Student: What surface does this 77-residue minibinder cover on its target, a DUF2808 domain-containing protein from Synechococcus sp.?

Target: MNVFRYMMIALLSLGLFPQPSFSKNLLPNIQEAYANPNSTGTVFSNYYILINIGHGNIEALSMTIPKKLGVINGISVIDEAGNKVEMSYTIDNYLVRLSFDKPVHQENLKIVLKSVKDSNINARSWFFYLSAKLRGESDFIPFGTARINTYD

Starting binder: DKDKDGDKTLKQIQKLYMTFQDGLQKLHEALEDIKDKDDDKDSKEVEKLLEVVAKVQEAFDEFYQAFIQAYLKKKQQ

Structure prediction before any mutation:
């Protein structure tokens, strides 16, 4: 039996299970992602990924960057009011790591990839793969994929 | 703790998710490369396929999120 066939059956049966009634999620989830400006004719754009944080006491986030994406000229994190959230980051081999020394109390955070140079002249989707490390855990846990579109 | 059966199940599901995600990423990149070779008339068919890939990724993320959140809450109890 093909593992791919089982995965396809599992995807098709998502509508057969009612959404479980959970109190509050432990892992983050991705709410929205976009570029501004979102035109391929723009030399630099800010990329935004909005995340609902959950209640698992996150220590760190990681994000895999598409290989063809141009240079990222900084990363910041802001809350819903637009205030900067204290964090540090590294970028190494298409992997972004964000570290939060202080507990994150906000329900939602927006990750800002600053002044991203789009190295592709055609409209396309950019996928970013996100994982979170909860306090007290040794491993990052994947939680989703952010899709950012650019347009002609 | 690497000896617990619950941790083994979690790791297996994460591995399946990452394997599927990697496959979709490769397919997506291949389709974007075809589109970049610049035949505007053929690009409509490729754009439809790209949208299917995106929808499959979204559905799989939704399934994974529901499963992993339920599993983690159960382990808390």
């Amino acid at each position: 039996m093909n593992v791919f066939r089982y995965m396809m059956i599992a995807l098709l049966s998502l509508g057969l299970f009612p959404q479980p009634s959970f109190s509050k999620n432990l892992l983050p989830n991705i709410q929205e992602a976009y570029a501004n400006p979102n035109s391929t004719g723009t030399v630099f754009s800010n990329y935004y990924i909005l995340i609902n944080i959950g209640h698992g006491n996150i220590e760190a986030l990681s994000m895999t960057i598409p290989k063809k994406l141009g240079v990222i000229n900084g990363i910041s994190v802001i809350d819903e009011a637009g205030n900067k959230v204290e964090m540090s980051y590294t970028i190494d081999n298409y992997l972004v790591r964000l570290s939060f020394d202080k507990p994150v109390h906000q329900e939602n955070l927006k990750i800002v990839l600053k002044s991203v140079k789009d190295s592709n002249i055609n409209a396309r989707s950019w996928f970013f793969y996100l994982s979170a490390k909860l306090r007290g855990e040794s491993d990052f846990i994947p939680f989703g994929t952010a899709r950012i579109n650019t347009y002609d | 703790d690497k000896d617990k059966d619950g941790d083994k199940t979690l790791k297996q599901i994460q591995k399946l998710y990452m394997t599927f995600q990697d496959g979709l990423q490769k397919l997506h990149e291949a389709l974007e490369d075809i589109k970049d070779k610049d035949d505007d008339k053929d690009s409509k068919e490729v754009e439809k396929l790209l949208e299917v890939v995106a929808k499959v990724q979204e559905a799989f993320d939704e399934f994974y999120q529901a499963f992993i959140q339920a599993y983690l809450k159960k382990k808390q109890q």

Tutor: Its two helices cover strands bearing target Phe127, Tyr129, Pro142 and Thr145, plus a loop around target Leu27. All structures and binding outcomes here are computed, not measured. Each candidate mutates the incumbent, the best binder so far.

Student: Which way does Q21I/E32Q move binding?

Tutor: Sharply downward, in the prediction. Binder Ile21 cannot keep glutamine's hydrogen bond to target Thr145, and neutral Gln32 gives up the binder's salt bridge to target Arg124. Other polar contacts disappear too, so the blame cannot be assigned.

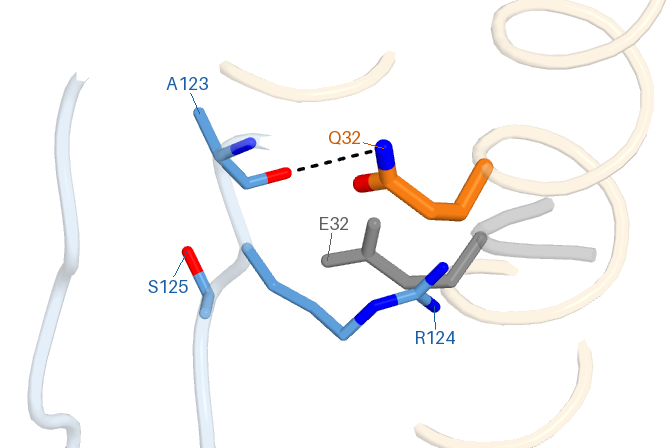
E32Q beside target Ala123, Arg124 and Ser125, with the old side chain gray, the new orange and the target blue. In every panel, a dashed line is a polar contact in that particular model; the text goes by what most predictions agree on, which may be fewer bonds.

Student: Is D61L/E62H beneficial?

Tutor: No, it is predicted to be severely detrimental, leaving no reliable placement. Binder Asp61 hydrogen-bonds to the backbone and side chain of target Thr145, which leucine cannot do. That seems the likelier cause, since binder Glu62 has no stable contact.

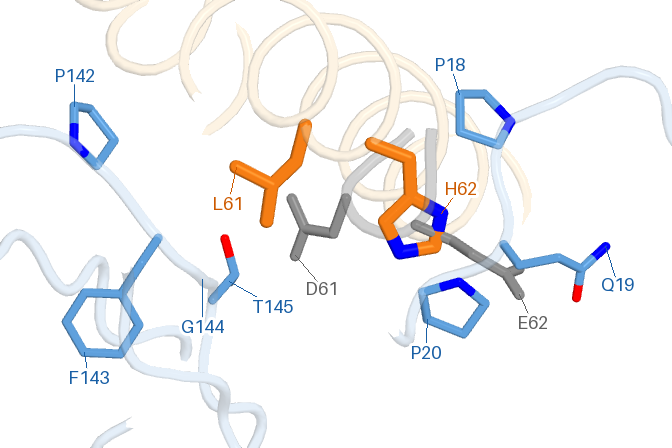
D61L/E62H near target Gly144 and Thr145.

Student: Could Q57N/F63N cost the binder some grip?

Tutor: No, the modelled grip stays about the same. The shorter binder Asn57 still hydrogen-bonds to target Thr145 and now touches target Phe127, while binder position 63 remains outside the interface.

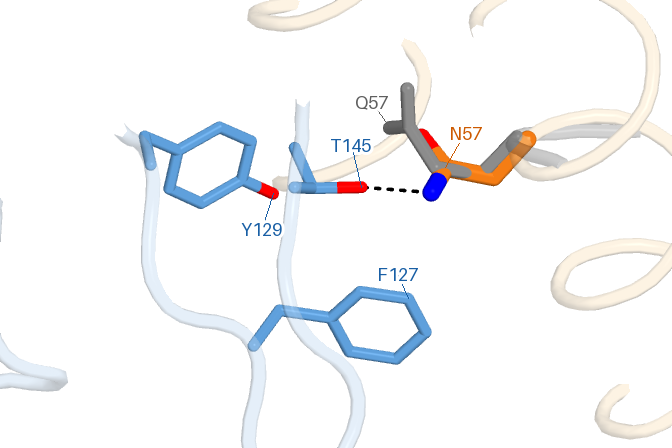
Q57N with target Phe127, Tyr129 and Thr145.

Student: Does E32Q/A59E/Q65T/A70P make a weaker binder?

Tutor: Yes, far weaker by prediction, with no dependable bound structure. Proline may disrupt the second helix, and threonine may be too short to replace binder Gln65's bonds to the backbone of target Pro28 and Phe143.

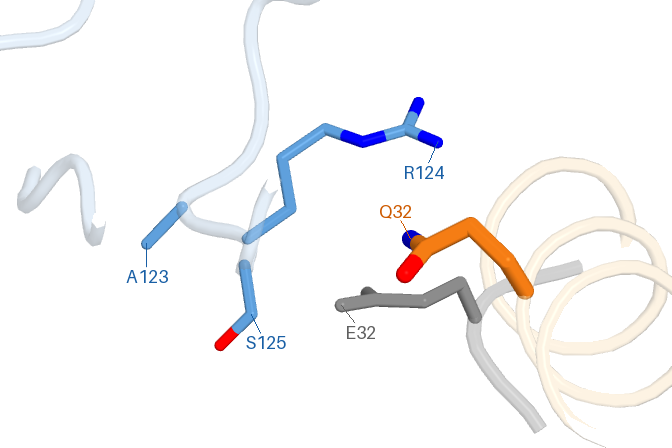
E32Q near target Ala123, Arg124 and Ser125.

Student: Does F63I/K73Q bind less or more avidly than the incumbent?

Tutor: More avidly, as modelled, and it becomes the incumbent. Binder Gln73 keeps lysine's bond to the backbone of target Lys24 and adds packing against target Leu26, while binder Lys75 pairs with target Glu137. Removing a positive charge beside a target lysine may help, though binder Ile63 could contribute indirectly.

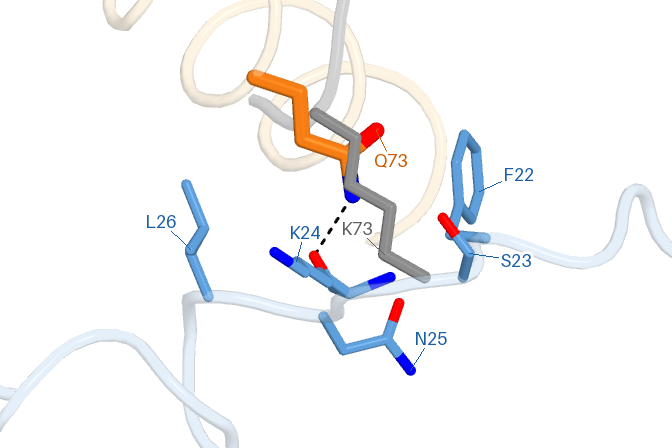
K73Q among target Phe22, Lys24 and Leu26.

Student: In which direction does L10Q/Y17H/E32W/V52A shift binding?

Tutor: Predicted binding deteriorates greatly. Binder Trp32 still rests against target Arg124 but loses the bond to target Ser125's backbone. Binder His17 stays on target Pro142, yet binder Gln14 and Met18 leave it. A new bond from binder Gln10 to target Glu137 apparently cannot compensate.

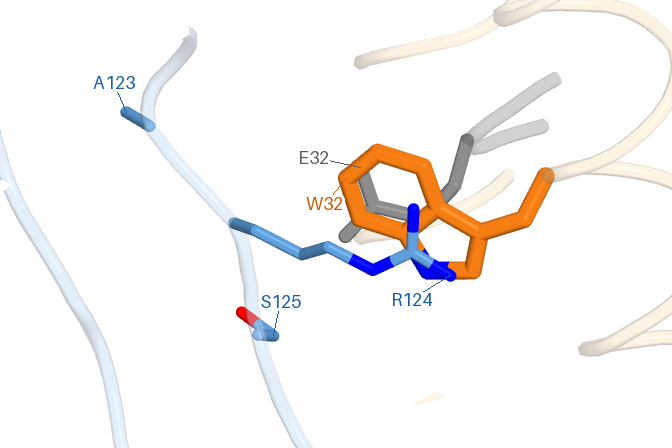
E32W beside target Arg124 and Ser125.

Student: Does H28T/E32W benefit engagement?

Tutor: No, the computed effect is strongly detrimental. Binder His28 and Glu32 both hydrogen-bond to the backbone of target Ser125, whereas their replacements only pack nearby. This stretch of strand seems to need polar partners.

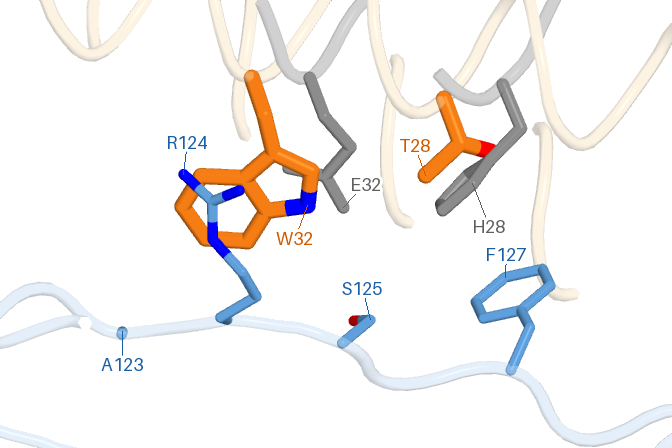
H28T/E32W with target Arg124, Ser125 and Phe127.

Student: Might Y17R/H28N loosen the grip?

Tutor: Yes, the predicted grip loosens drastically. Binder Arg17 keeps contact with target Pro142 and adds a bond to target Thr145, but binder Asn28 lacks histidine's bond to target Ser125, and binder Met18 slips off the proline. Either mutation could be responsible.

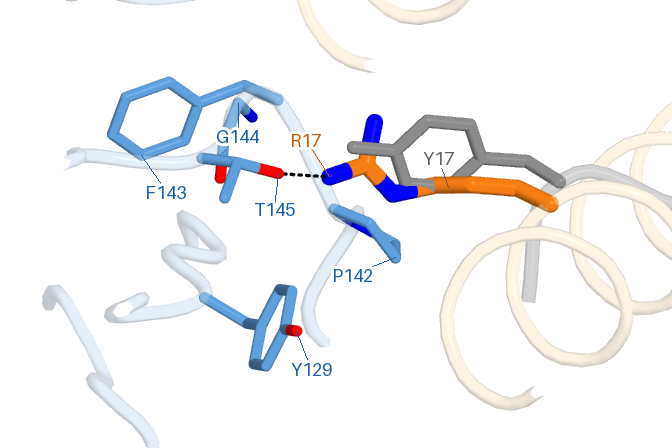
Y17R near target Pro142 and Thr145.

Student: Is Y17F/Q21D/E62R/L72Y a weaker binder?

Tutor: Yes, it is expected to be much weaker. Binder Phe17 leaves target Pro142, and binder Asp21 only grazes target Tyr129 and Thr145. Binder Tyr72 gains target Leu134, Glu137 and Ile141 as partners, but perhaps the binder shifts at the first helix's expense.

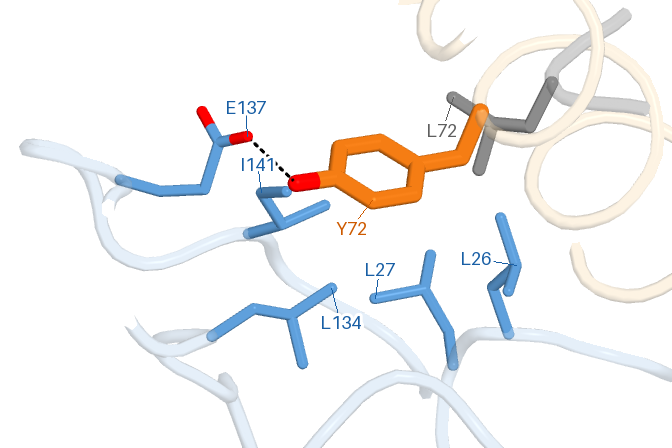
L72Y with target Leu27, Leu134, Glu137 and Ile141, the old binder overlaid on the new pose.

Student: Does K35R/E51A/V52A/Y64N bind more or less avidly?

Tutor: Less avidly, by prediction. Binder Asn64 retains the backbone bond to target Pro142 but loses the packing of tyrosine, whose ring suits proline. Binder Ala51 also forfeits a salt bridge to target Arg147. Both losses may matter.

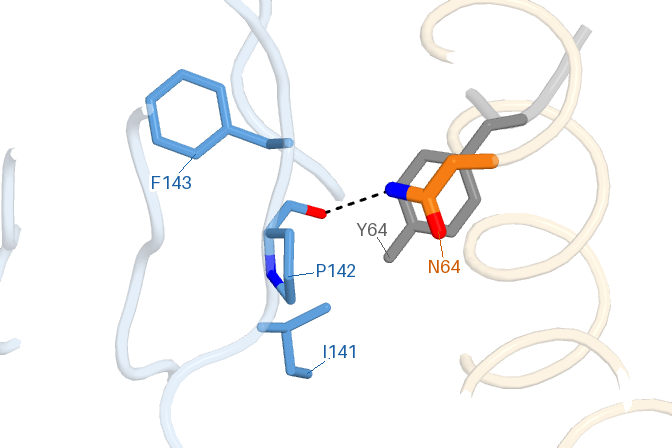
Y64N beside target Ile141, Pro142 and Phe143.

Student: Where does Y17L/Q65I take binding?

Tutor: Steeply downward, as computed. Binder Leu17 loses tyrosine's contact with target Pro142. Binder Ile65 touches target Phe143, but its hydrocarbon side chain cannot reproduce glutamine's bonds to the target backbone.

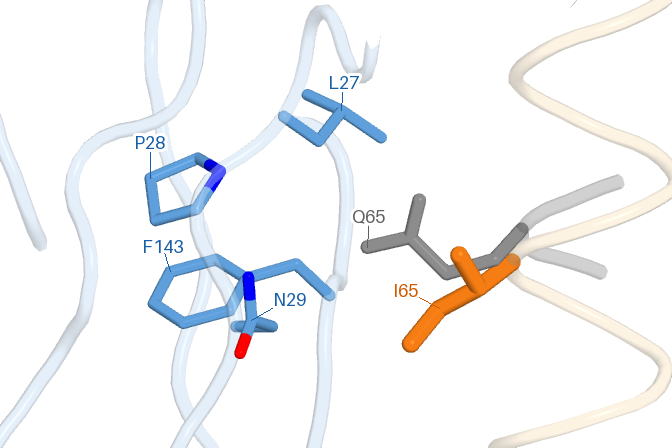
Q65I near target Pro28 and Phe143.

Student: Can Q25M/K48Q/Q57S/A59K be regarded as beneficial?

Tutor: No, it is modelled as detrimental. Binder Met25 adds contact with target Phe127, but binder Ser57 hardly reaches target Thr145. Binder His28 and Asp61 also lose bonds to target Ser125 and Thr145 respectively, which may outweigh new bonds from binder Tyr17.

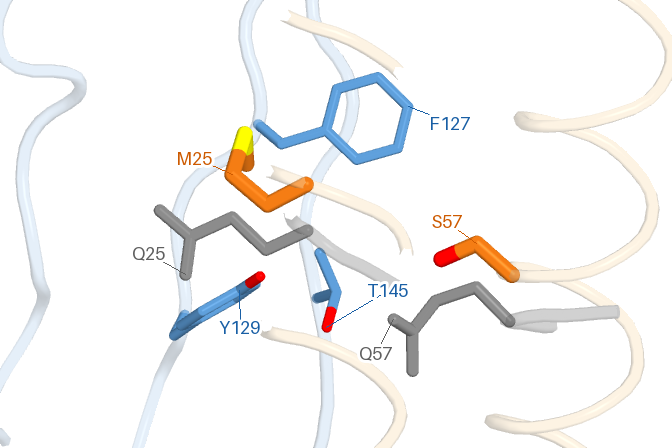
Q25M/Q57S with target Phe127, Tyr129 and Thr145.

Student: Could A66W/Q73Y sacrifice some grip?

Tutor: No, the expected grip is roughly as before. Binder Tyr73 drops glutamine's bond to target Lys24, while binder Trp66 gains packing against target Gln19 and Pro20. These may cancel, or neither may matter much.

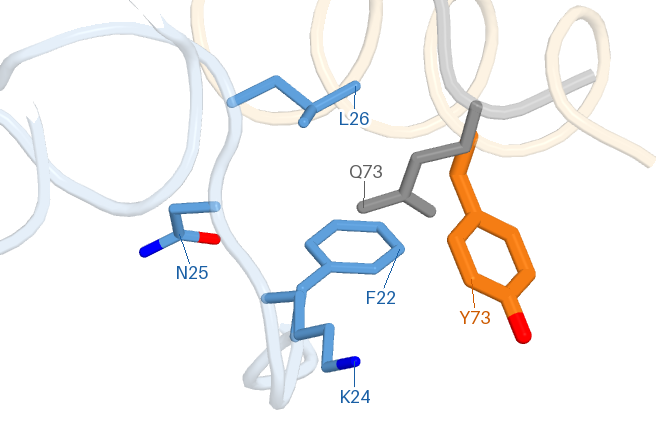
Q73Y near target Phe22, Lys24 and Leu26.

Student: Does H28Y/K35R/E58D/Q65E weaken the binder?

Tutor: Yes, this candidate is predicted to be weaker. Binder Glu65 loses glutamine's bonds to the target backbone, plausibly because a carboxylate has no hydrogen to donate. Binder Arg35 also brings like charge near target Arg124. Binder Tyr28 still engages target Ser125, and binder Asp58 pairs with target Arg147, apparently without making up the difference.

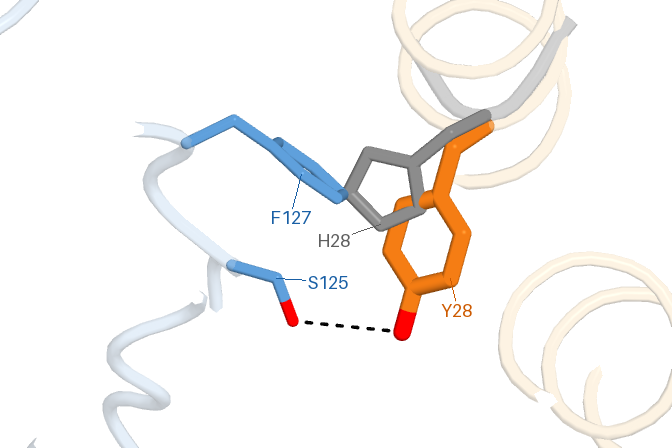
H28Y with target Ser125 and Phe127, the old binder overlaid on the new pose.

Student: Is binding more or less avid with D22K/A70I?

Tutor: About equally avid, as modelled. Binder position 22 has no lasting target contact with either charge, and binder Ile70 rests on target Phe22 just as alanine does.

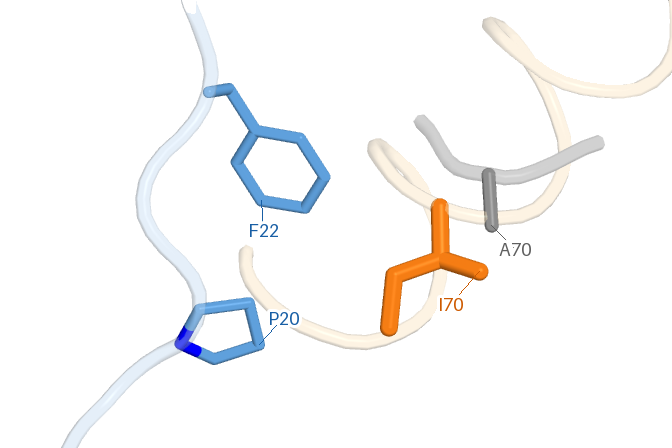
A70I beside target Pro20 and Phe22.

Student: Which way does binding go with A54V/E62K/Q65Y/Q69N?

Tutor: Upward: predicted binding improves, and this candidate becomes the incumbent. Binder Tyr65 lies against target Asn25, Leu27, Pro28, Asn29 and Phe143 and bonds to the backbone of target Leu27 and Pro28, adding a broad surface to the hydrogen bonding that glutamine offers. Binder Val54 extends to target Phe127, and binder Asn69 preserves the backbone bonds to target Leu26 and Leu27. Tyrosine is a plausible contributor, but no variant isolates it.

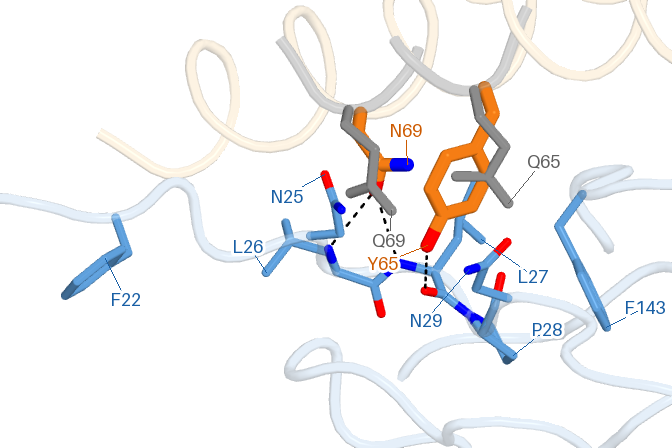
Q65Y/Q69N among target Asn25, Leu27, Pro28 and Phe143.

Student: Is Y65F/I68V/L72T/Q73R good for engagement?

Tutor: No, it is computed to be highly detrimental. Without the hydroxyl, binder Phe65 loses its bonds to the target backbone. The smaller binder Val68 and Thr72 no longer reach target Ile141, and binder Arg73 loses the bond to target Lys24. Polar and hydrophobic losses probably combine.

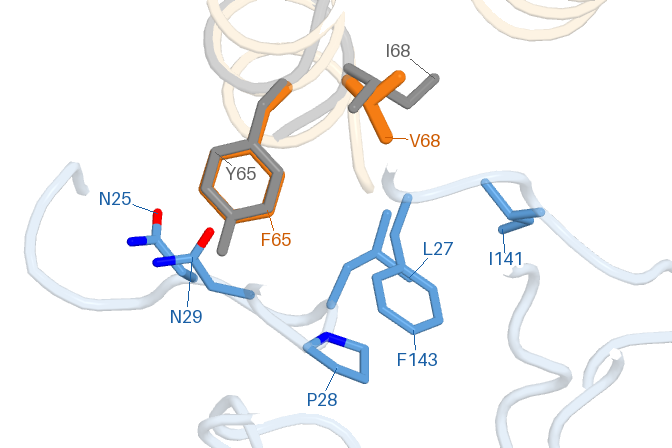
Y65F/I68V with target Leu27, Pro28 and Ile141, the old binder overlaid on the new pose.

Student: Could F20A/Q57F cost any grip?

Tutor: No, the predicted grip is essentially unchanged. Binder Phe57 keeps the packing against target Phe127 and Thr145 without glutamine's hydrogen bond, and binder Tyr17 now bonds to that threonine, perhaps compensating. Binder position 20 stays out of contact.

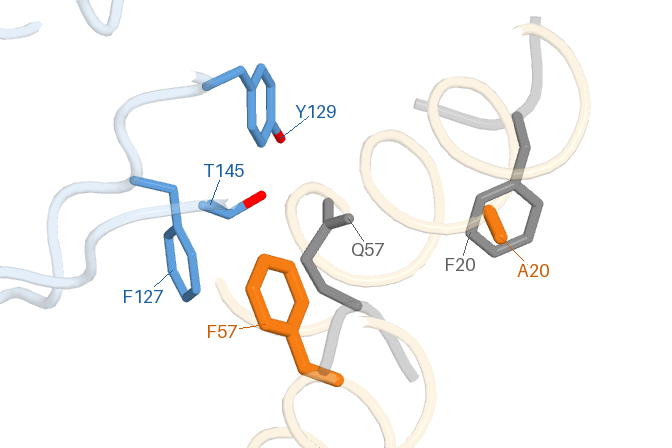
F20A/Q57F with target Phe127, Tyr129 and Thr145.

Student: Which design comes out best overall?

Tutor: The predictions favor the one carrying F63I/K73Q and A54V/E62K/Q65Y/Q69N: DKDKDGDKTLKQIQKLYMTFQDGLQKLHEALEDIKDKDDDKDSKEVEKLLEVVVKVQEAFDKIYYAFINAYLQKKQQ

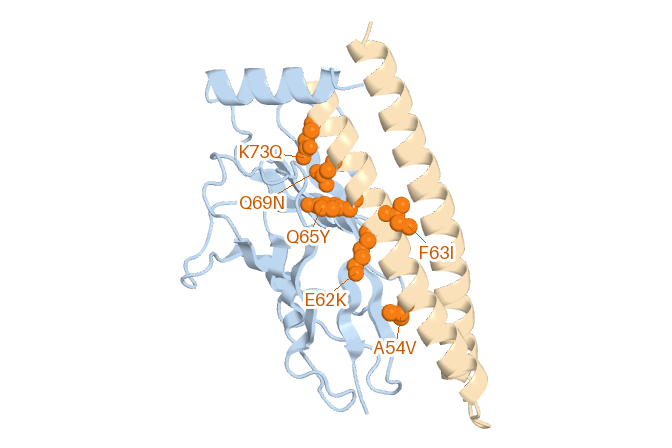
The final complex, with the target pale blue, the binder pale orange and side chains changed from the start as orange spheres.

Student: So what does this target want from a binder?

Tutor: Every candidate combines mutations, so individual preferences are inferences. On the binder's second helix, the predictions favor Tyr65, which both packs and hydrogen-bonds, and amides at 69 and 73 facing the target loop's backbone. They also favor sizeable aliphatic residues at binder 68 and 72 over target Leu27 and Ile141, and binder Asp61 against target Thr145. Elsewhere, they favor binder Tyr17 and Tyr64 around target Pro142, and binder His28 and Glu32 beside target Arg124, Ser125 and Phe127.

Binder positions 20, 22 and 63 look tolerant, and 57 accepts asparagine or phenylalanine. The predictions discourage proline within the second helix, smaller side chains at its hydrophobic contacts, and trading the backbone hydrogen bonds at binder 32, 61 or 65 for packing alone.